Tuning a nanobody against a Francisella winged helix-turn-helix protein

The target is a winged helix-turn-helix domain-containing protein from Francisella, shown here as what may be a single domain: MNDHKVILDNQEIHLSKKEISILSYLVRHSGKLVMQNAILHEVWGDCYGDEVQYLRVYIGQLRKKFSACKKQPLIVTENAIGHRFIPAD

The binder is a nanobody that starts as: QVQLVESGGGLVQAGGSLRLSCAASGFTDIILSEYWYRQAPGKEREWVAAIDVILGGTRYADSVKGRFTISRDNAKNTVYLQMNSLKPEDTAVYYCNVELLLSTFRIRNYWGQGTQVTVSA

Folding the sequences together gives this model.
């Protein structure tokens, strides 16, 4: 299956392969700024173009999916620099 | 609770083959990666092979490239290590390791108890 269901706060959330890969990379570095290019190389490999736009879309999708949680984790963006995962307690 | 059950170890002559299996169960979390490690007597545990379950890549330690192949049956949550052209220096306890993304947004690794591989000259 290309997508995977995750139970958060007793709610089922559906994540694509790209969402899982981005999320897991950010979670490995919880609390720390992860550079945009590091995420791109980890998830897309060699990047030559517009994958920054794809990353922004996936980050937005993750935020929207987390908004269904009572204790939602946060992804904090530092524009043009990177992203940071802040776990819920 | 997470359970990892390794099997397929044994005694084999140099040049022979073995196939190790590791069945993972007892969880609903997302498997991110699976690994094989080995530890010979008196030595530190060393990495042997990895499979990225999400994106599909495989990687191998230089000492086993071309001889060992990691693969996976996603339906059974079972990872395999096909070991060909075995050498006495491959003698070790082989451990599987599963890396999970937990529903609490934490990543944890779980180890099996290991299976003995002995390669006689």
């Amino acid at each position: 299956m290309n997508d995977h269901k995750v139970i958060l706060d007793n709610q089922e959330i559906h994540l694509s392969k790209k969402e899982i890969s981005i999320l897991s990379y950010l979670v490995r570095h919880s609390g720390k700024l992860v550079m945009q290019n590091a995420i791109l190389h980890e998830v897309w490999g060699d990047c030559y173009g517009d994958e920054v736009q794809y990353l922004r879309v996936y980050i937005g999708q993750l935020r929207k999916k987390f908004s269904a949680c009572k204790k939602q984790p946060l992804i904090v963006t530092e524009n043009a620099i990177g992203h940071r995962f802040i776990p819920a307690d | 609770q997470v359970q990892l059950v390794e099997s397929g170890g044994g005694l084999v002559q140099a040049g022979g083959s073995l196939r190790l299996s590791c069945a993972a169960s007892g969880f609903t979390d997302i498997i991110l990666s699976e690994y094989w490690y080995r530890q010979a007597p008196g030595k530190e545990r060393e990495w042997v092979a990895a499979i990225d379950v999400i994106l599909g890549g495989t990687r191998y330690a230089d000492s086993v490239k071309g001889r060992f192949t990691i693969s996976r049956d996603n339906a059974k949550n079972t990872v395999y290590l096909q070991m060909n052209s075995l050498k006495p220096e491959d003698t070790a306890v082989y451990y599987c390791n599963v890396e999970l993304l937990l529903s609490t947004f934490r990543i944890r690794n779980y180890w099996g108890q290991g299976t003995q591989v002995t390669v006689s000259a």

Numbering runs sequentially along each chain and follows no antibody scheme. Everything said about binding comes from a prediction of the interface, so structures and outcomes alike are computed, not measured.

The site combines a helical stretch of the target, from Lys17 to Arg28, with a hydrophobic patch that includes target Leu8, Phe66, Pro73 and Phe85. In the starting binder's CDR1 loop, Ile30 rests on target Val6 and Ile20, and Leu32 on target Ser24. In CDR2, Ile54 meets target Lys17 and Ile20, and Leu55 meets target Ser21. In CDR3, Glu99 forms a salt bridge with target Arg28, Ile107 lies against target Ser24, Val27 and Arg28, and Phe105 covers the hydrophobic patch and target Leu23. This design is the first running best, and every swap is made in the binder.

1. Thr28Gln, Leu32Pro and Ser103Met together are predicted to be very harmful. Binder Thr28 has no stable contact and Ser103 only grazes target Ile7 and Leu8, whereas Leu32 sits against target Ser24. The variant cannot be placed reliably on the target. Proline may distort CDR1, but its effect cannot be separated from the other two swaps.

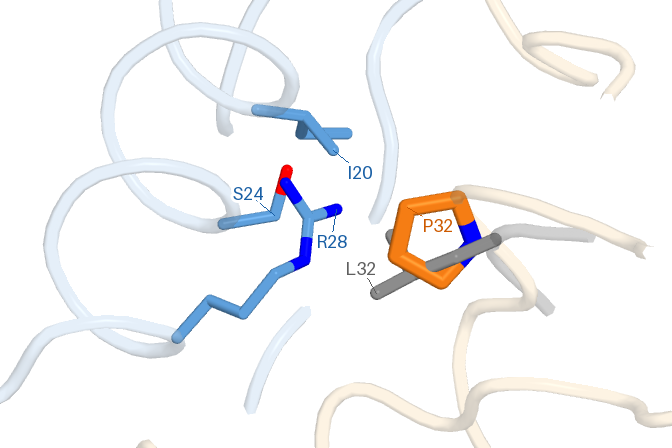
Leu32Pro beside target Ile20, Ser24 and Arg28, with the old side chain in gray, the new one in orange and target residues in blue. In every panel, a dashed line is a polar contact in that particular model; some don't hold up in repeat predictions, and the text doesn't count them.

2. Ile54Val with Glu99Val is predicted to destabilize the complex greatly. The first swap shortens the side chain resting on target Lys17 and Ile20, and the second removes the charge that pairs with target Arg28. No dependable binding mode emerges, and either loss could be responsible.

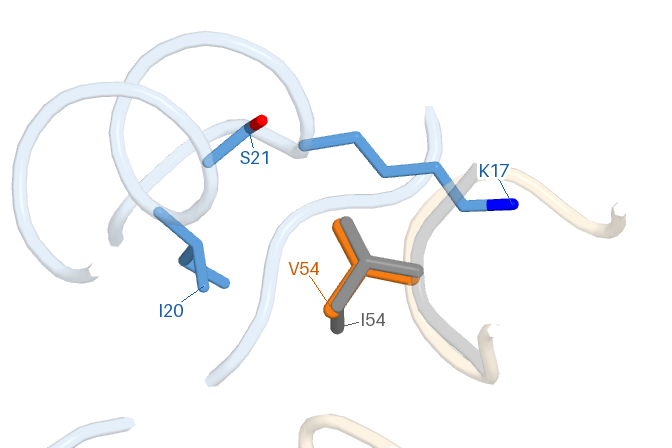
Ile54Val with target Lys17, Ile20 and Ser21.

3. Combining Ile30Val and Leu32Met is predicted to be very harmful. The original residues cover target Val6, Ile20 and Ser24, while the variant's position is uncertain. Since both replacements are still hydrophobic, shape probably matters in this part of CDR1.

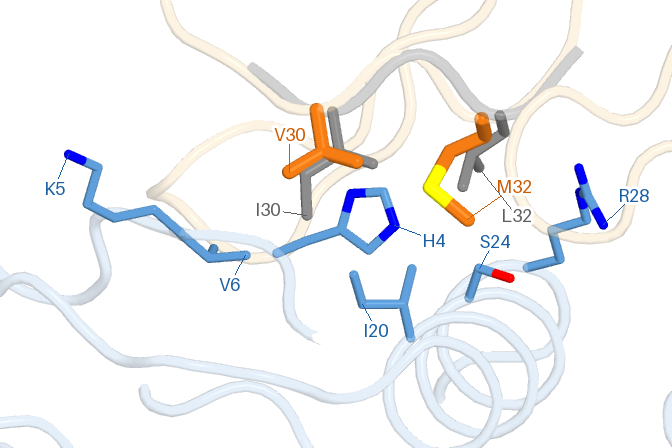
Ile30Val and Leu32Met near target Val6, Ile20, Ser24 and Arg28.

4. The variant carrying Leu55Thr, Arg106Leu and Ile107Glu is predicted to destabilize the complex severely. It has no trustworthy docked structure, so only the old contacts offer clues: Leu55 on target Ser21, Arg106 brushing target Val27, and Ile107 on target Ser24, Val27 and Arg28. A carboxylate may be a poor substitute for that isoleucine's nonpolar packing, even beside an arginine, though the swap is not tested alone.

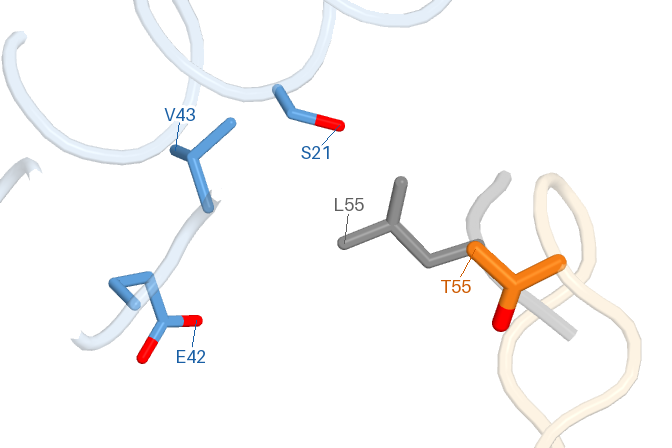
Leu55Thr laid onto the earlier design's pose, with target Ser21, Glu42 and Val43.

5. Thr28Asn plus Asp29Ser is predicted to be harmless, with no real gain. Neither original residue holds a steady contact. The new Asn28 reaches target Ile7 and Ser29 stays free, while binder Leu55 loses its contact with target Ser21. Gain and loss may cancel, and the starting design remains the running best.

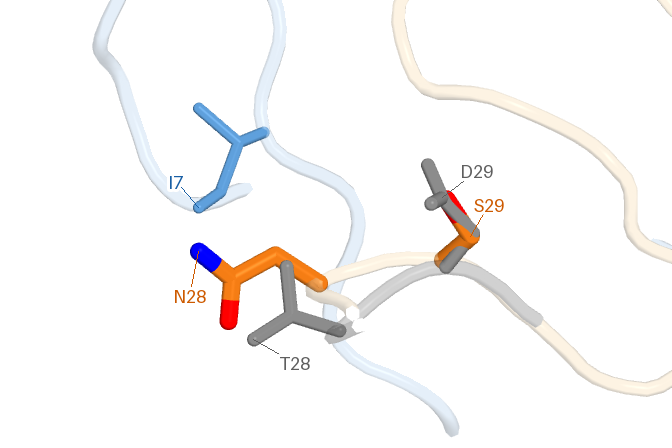
Thr28Asn and Asp29Ser with target Ile7.

6. On its own, Ile30Ser is predicted to be harmful. Isoleucine lies against target Val6 and Ile20, and with serine the binder has no convincing placement. A small polar side chain is probably unable to cover these nonpolar neighbors.

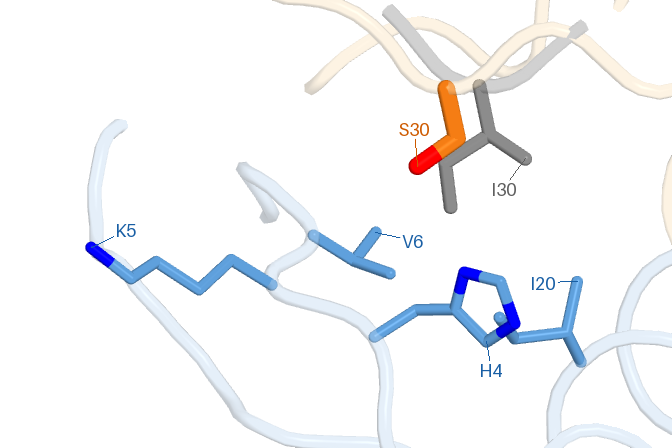
Ile30Ser with target His4, Lys5, Val6 and Ile20.

7. Leu55Glu and Phe105Leu together are predicted to stabilize the complex. Where Leu55 simply rests on target Ser21, Glu55 hydrogen-bonds to it and forms a salt bridge with target Lys18. Leu105 keeps target Leu8, Phe66, Pro73 and Phe85 but gives up target Leu23, and binder Ile30 gains a contact with target Lys5. The new polar pairing is a plausible source of the benefit, although the swaps arrive together. Both enter the running best.

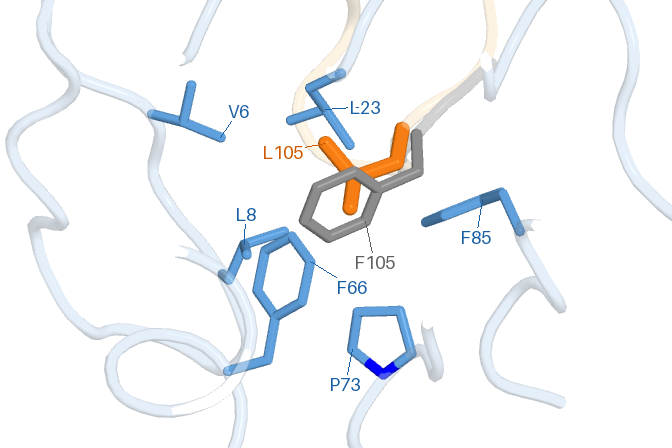
Phe105Leu among target Val6, Leu8, Leu23, Phe66, Pro73 and Phe85.

8. A large destabilization is predicted for Leu105Gly. Glycine has no side chain to put against target Leu8, Phe66, Pro73 and Phe85, and no reliable complex is modelled. This suggests that filling the hydrophobic patch anchors the binder.

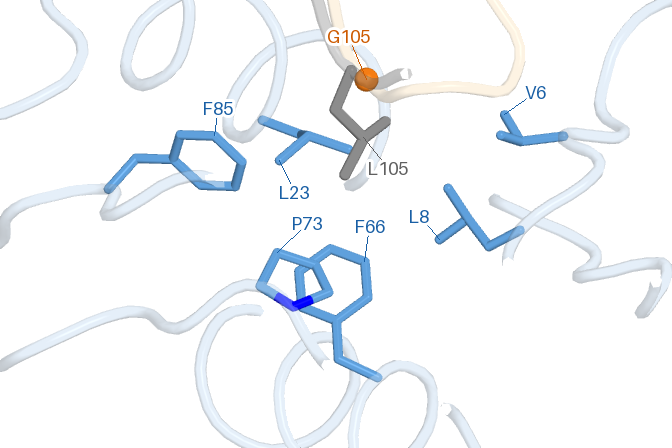
Leu105Gly laid onto the earlier design's pose, with target Leu8, Phe66, Pro73 and Phe85.

9. Leu32Phe, Leu101Arg and Ile107Tyr are jointly predicted to be very harmful. Binder Leu32 and Ile107 both press on target Ser24, while Leu101 skims target Leu23. The variant's contacts cannot be read with confidence. Two aromatic rings may crowd the helix, and the new arginine may also be unwelcome beside a leucine.

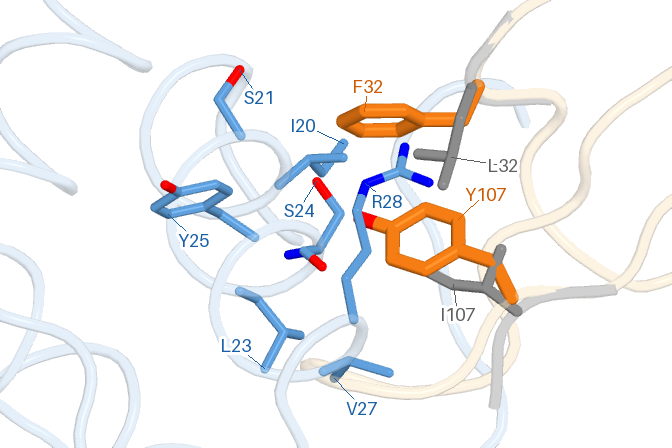
Ile107Tyr and Leu32Phe laid onto the earlier design's pose, with target Ile20, Ser24, Val27 and Arg28.

10. Ile30Met with Glu55Gln is predicted to destabilize the complex. Methionine keeps target His4 and Ile20 but loses target Lys5 and Val6. Neutral glutamine gives up the salt bridge and hydrogen bond, only grazing target Lys18, Ser21, Glu42 and Val43. Both losses may contribute.

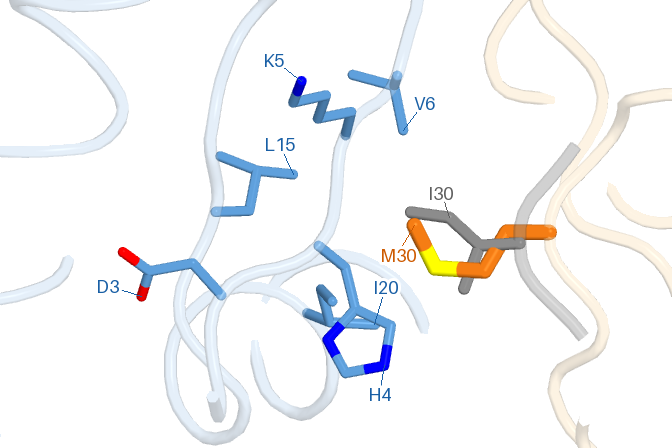
Ile30Met near target His4, Lys5, Val6 and Ile20.

11. Ser33Asn is predicted to be helpful. Serine at this CDR1 position has no lasting contact, and asparagine just reaches target Arg28. So light a touch does not fully explain the gain. Asn33 joins Glu55 and Leu105 in the running best.

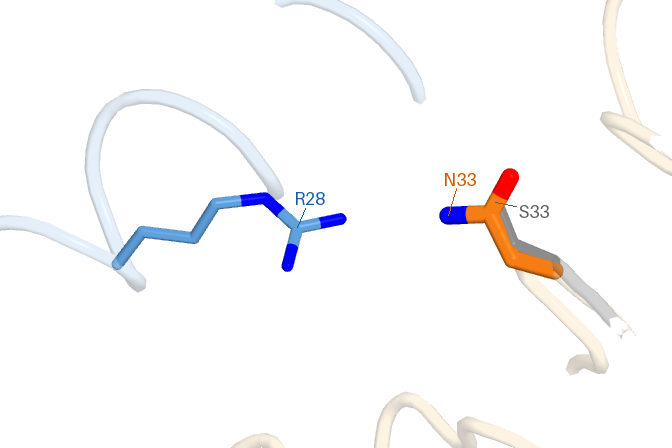
Ser33Asn with target Arg28.

12. Asn109Gln is predicted to leave stability about where it is. Neither amide at this CDR3 position engages the target. Binder Leu105 loses a contact that it makes with target Val6 in the running best, at no evident cost. The swap is not kept.

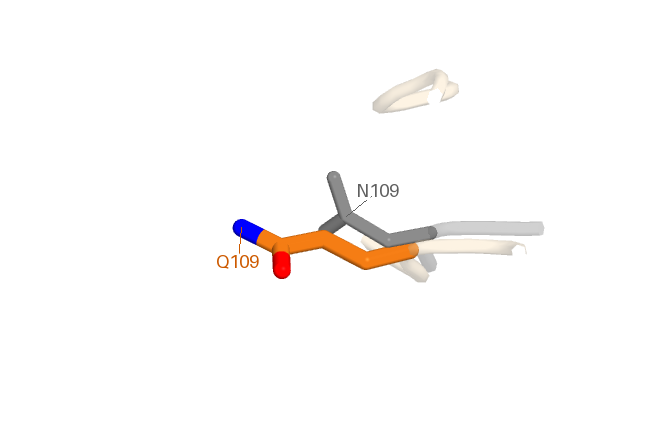
Asn109Gln, with no target residue close enough to draw.

13. For Glu99Asp with Arg106Val, the prediction is strong destabilization. Asp99 still forms the salt bridge with target Arg28. Val106 still brushes target Val27 but lacks arginine's light contacts with target Pro87 and Asp89, and binder Leu105 slips off target Val6 and Pro73. Either swap might shift CDR3, so a surviving salt bridge is no guarantee of an intact interface.

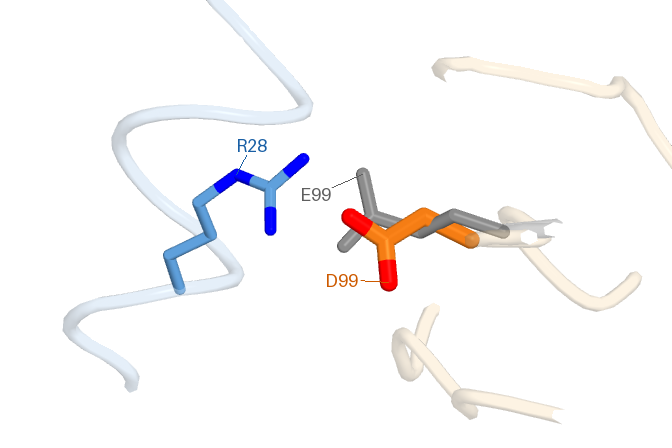
Glu99Asp with target Arg28.

14. Glu55Ile is predicted to be harmful. The salt bridge to target Lys18 and the hydrogen bond to target Ser21 give way to a faint touch on that serine. This single swap supports the idea that the polar partners here suit a carboxylate better than a hydrocarbon.

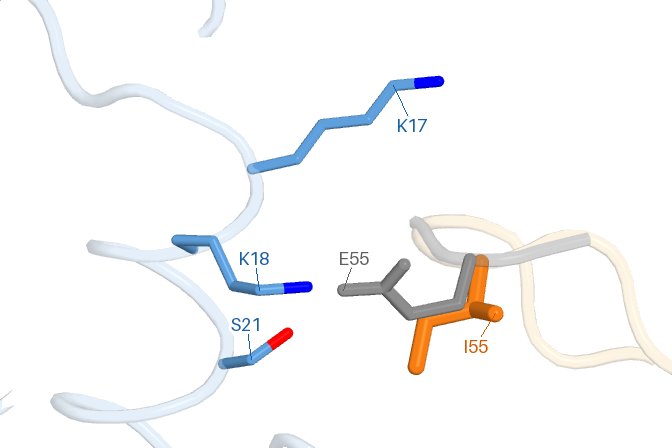
Glu55Ile with target Lys17, Lys18 and Ser21.

15. Together, Thr58Ile and Asn109Gln are predicted to be harmless but no help. Neither the CDR2 position nor the CDR3 position holds on to the target before or after, which fits the lack of change. The running best stands.

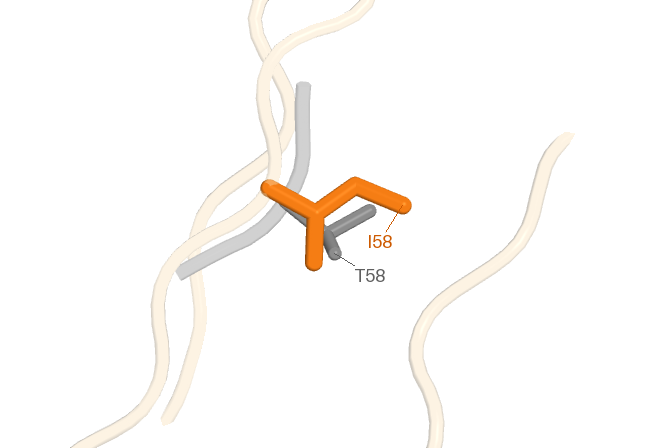
Thr58Ile, with no target residue near enough to show.

16. Glu34Asp, Asp52Asn and Thr58Ile are predicted to stabilize the complex. None of these CDR1 and CDR2 residues, old or new, makes a steady target contact, so contacts do not explain the result. An effect on loop shape or overall charge is possible, but no single swap can take the credit. All three are carried into the running best.

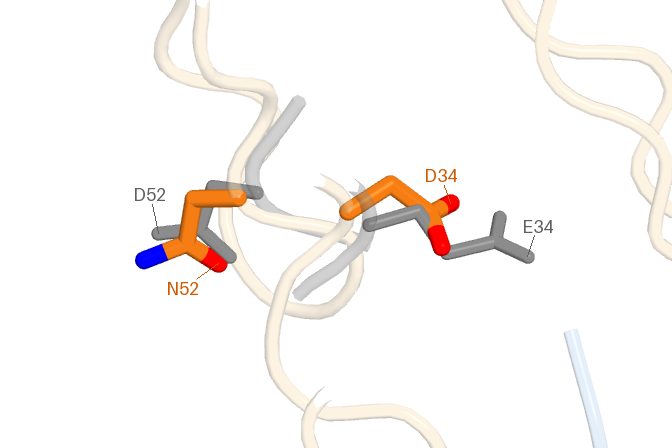
Glu34Asp and Asp52Asn, with no target residue close enough to draw.

17. Leu32Asn is predicted to be very harmful. Leucine sits against target Ser24, and with asparagine the binder finds no reliable position. The two side chains are similar in size, so leucine's nonpolar surface is probably what matters, even opposite a serine.

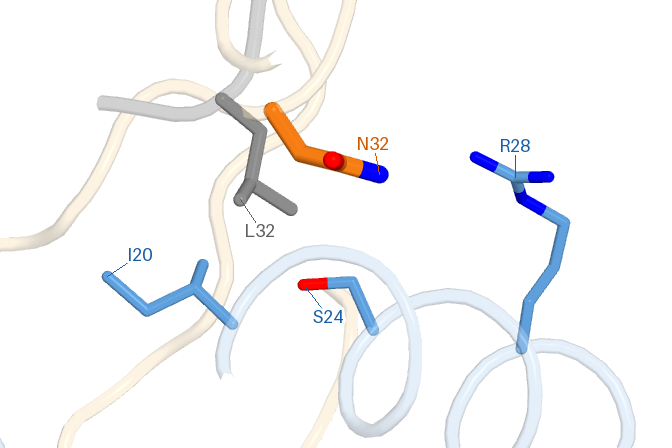
Leu32Asn with target Ile20, Ser24 and Arg28.

The overall best is variant 16, which carries Ser33Asn, Glu34Asp, Asp52Asn, Leu55Glu, Thr58Ile and Phe105Leu. It is predicted to form a far more stable complex than the starting design, with a confidently modelled interface.

Its sequence is: QVQLVESGGGLVQAGGSLRLSCAASGFTDIILNDYWYRQAPGKEREWVAAINVIEGGIRYADSVKGRFTISRDNAKNTVYLQMNSLKPEDTAVYYCNVELLLSTLRIRNYWGQGTQVTVSA

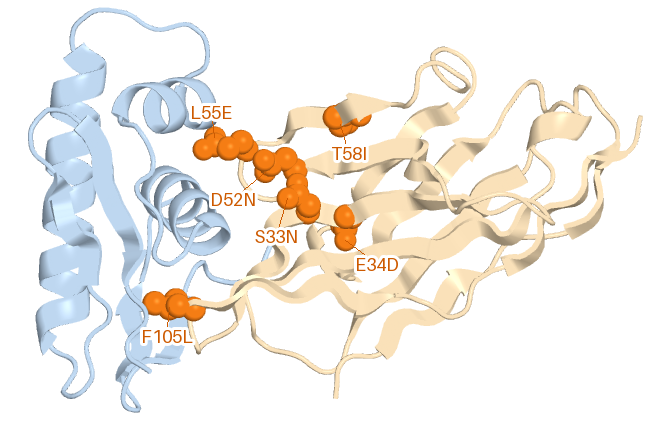
The whole final complex, with the target in pale blue, the binder in pale orange and side chains that differ from the start as orange spheres.

The predictions favor a binder that meets this target with aliphatic side chains and two well-placed acids. Binder Leu105 fills the patch of target Val6, Leu8, Phe66, Pro73 and Phe85, and Ile30 covers target His4, Lys5 and Ile20. Binder Leu32, Ile54 and Ile107 line the helix. Among the acids, Glu55 pairs with target Lys18 and Ser21, and Glu99 with target Arg28. Single swaps support the choices at binder positions 30, 32, 55 and 105, while those at 54, 99 and 107 rest on contacts and combined swaps. Outside this core, the predictions favor binder Asn33 and, as a group, Asp34, Asn52 and Ile58.

The predictions argue against small polar residues at binder positions 30 and 32, removing the side chain at 105, and losing the charge at 55. With less certainty, they also discourage aromatic rings at 32 and 107, an acid at 107, and even conservative replacements at 30, 32, 54 and 99.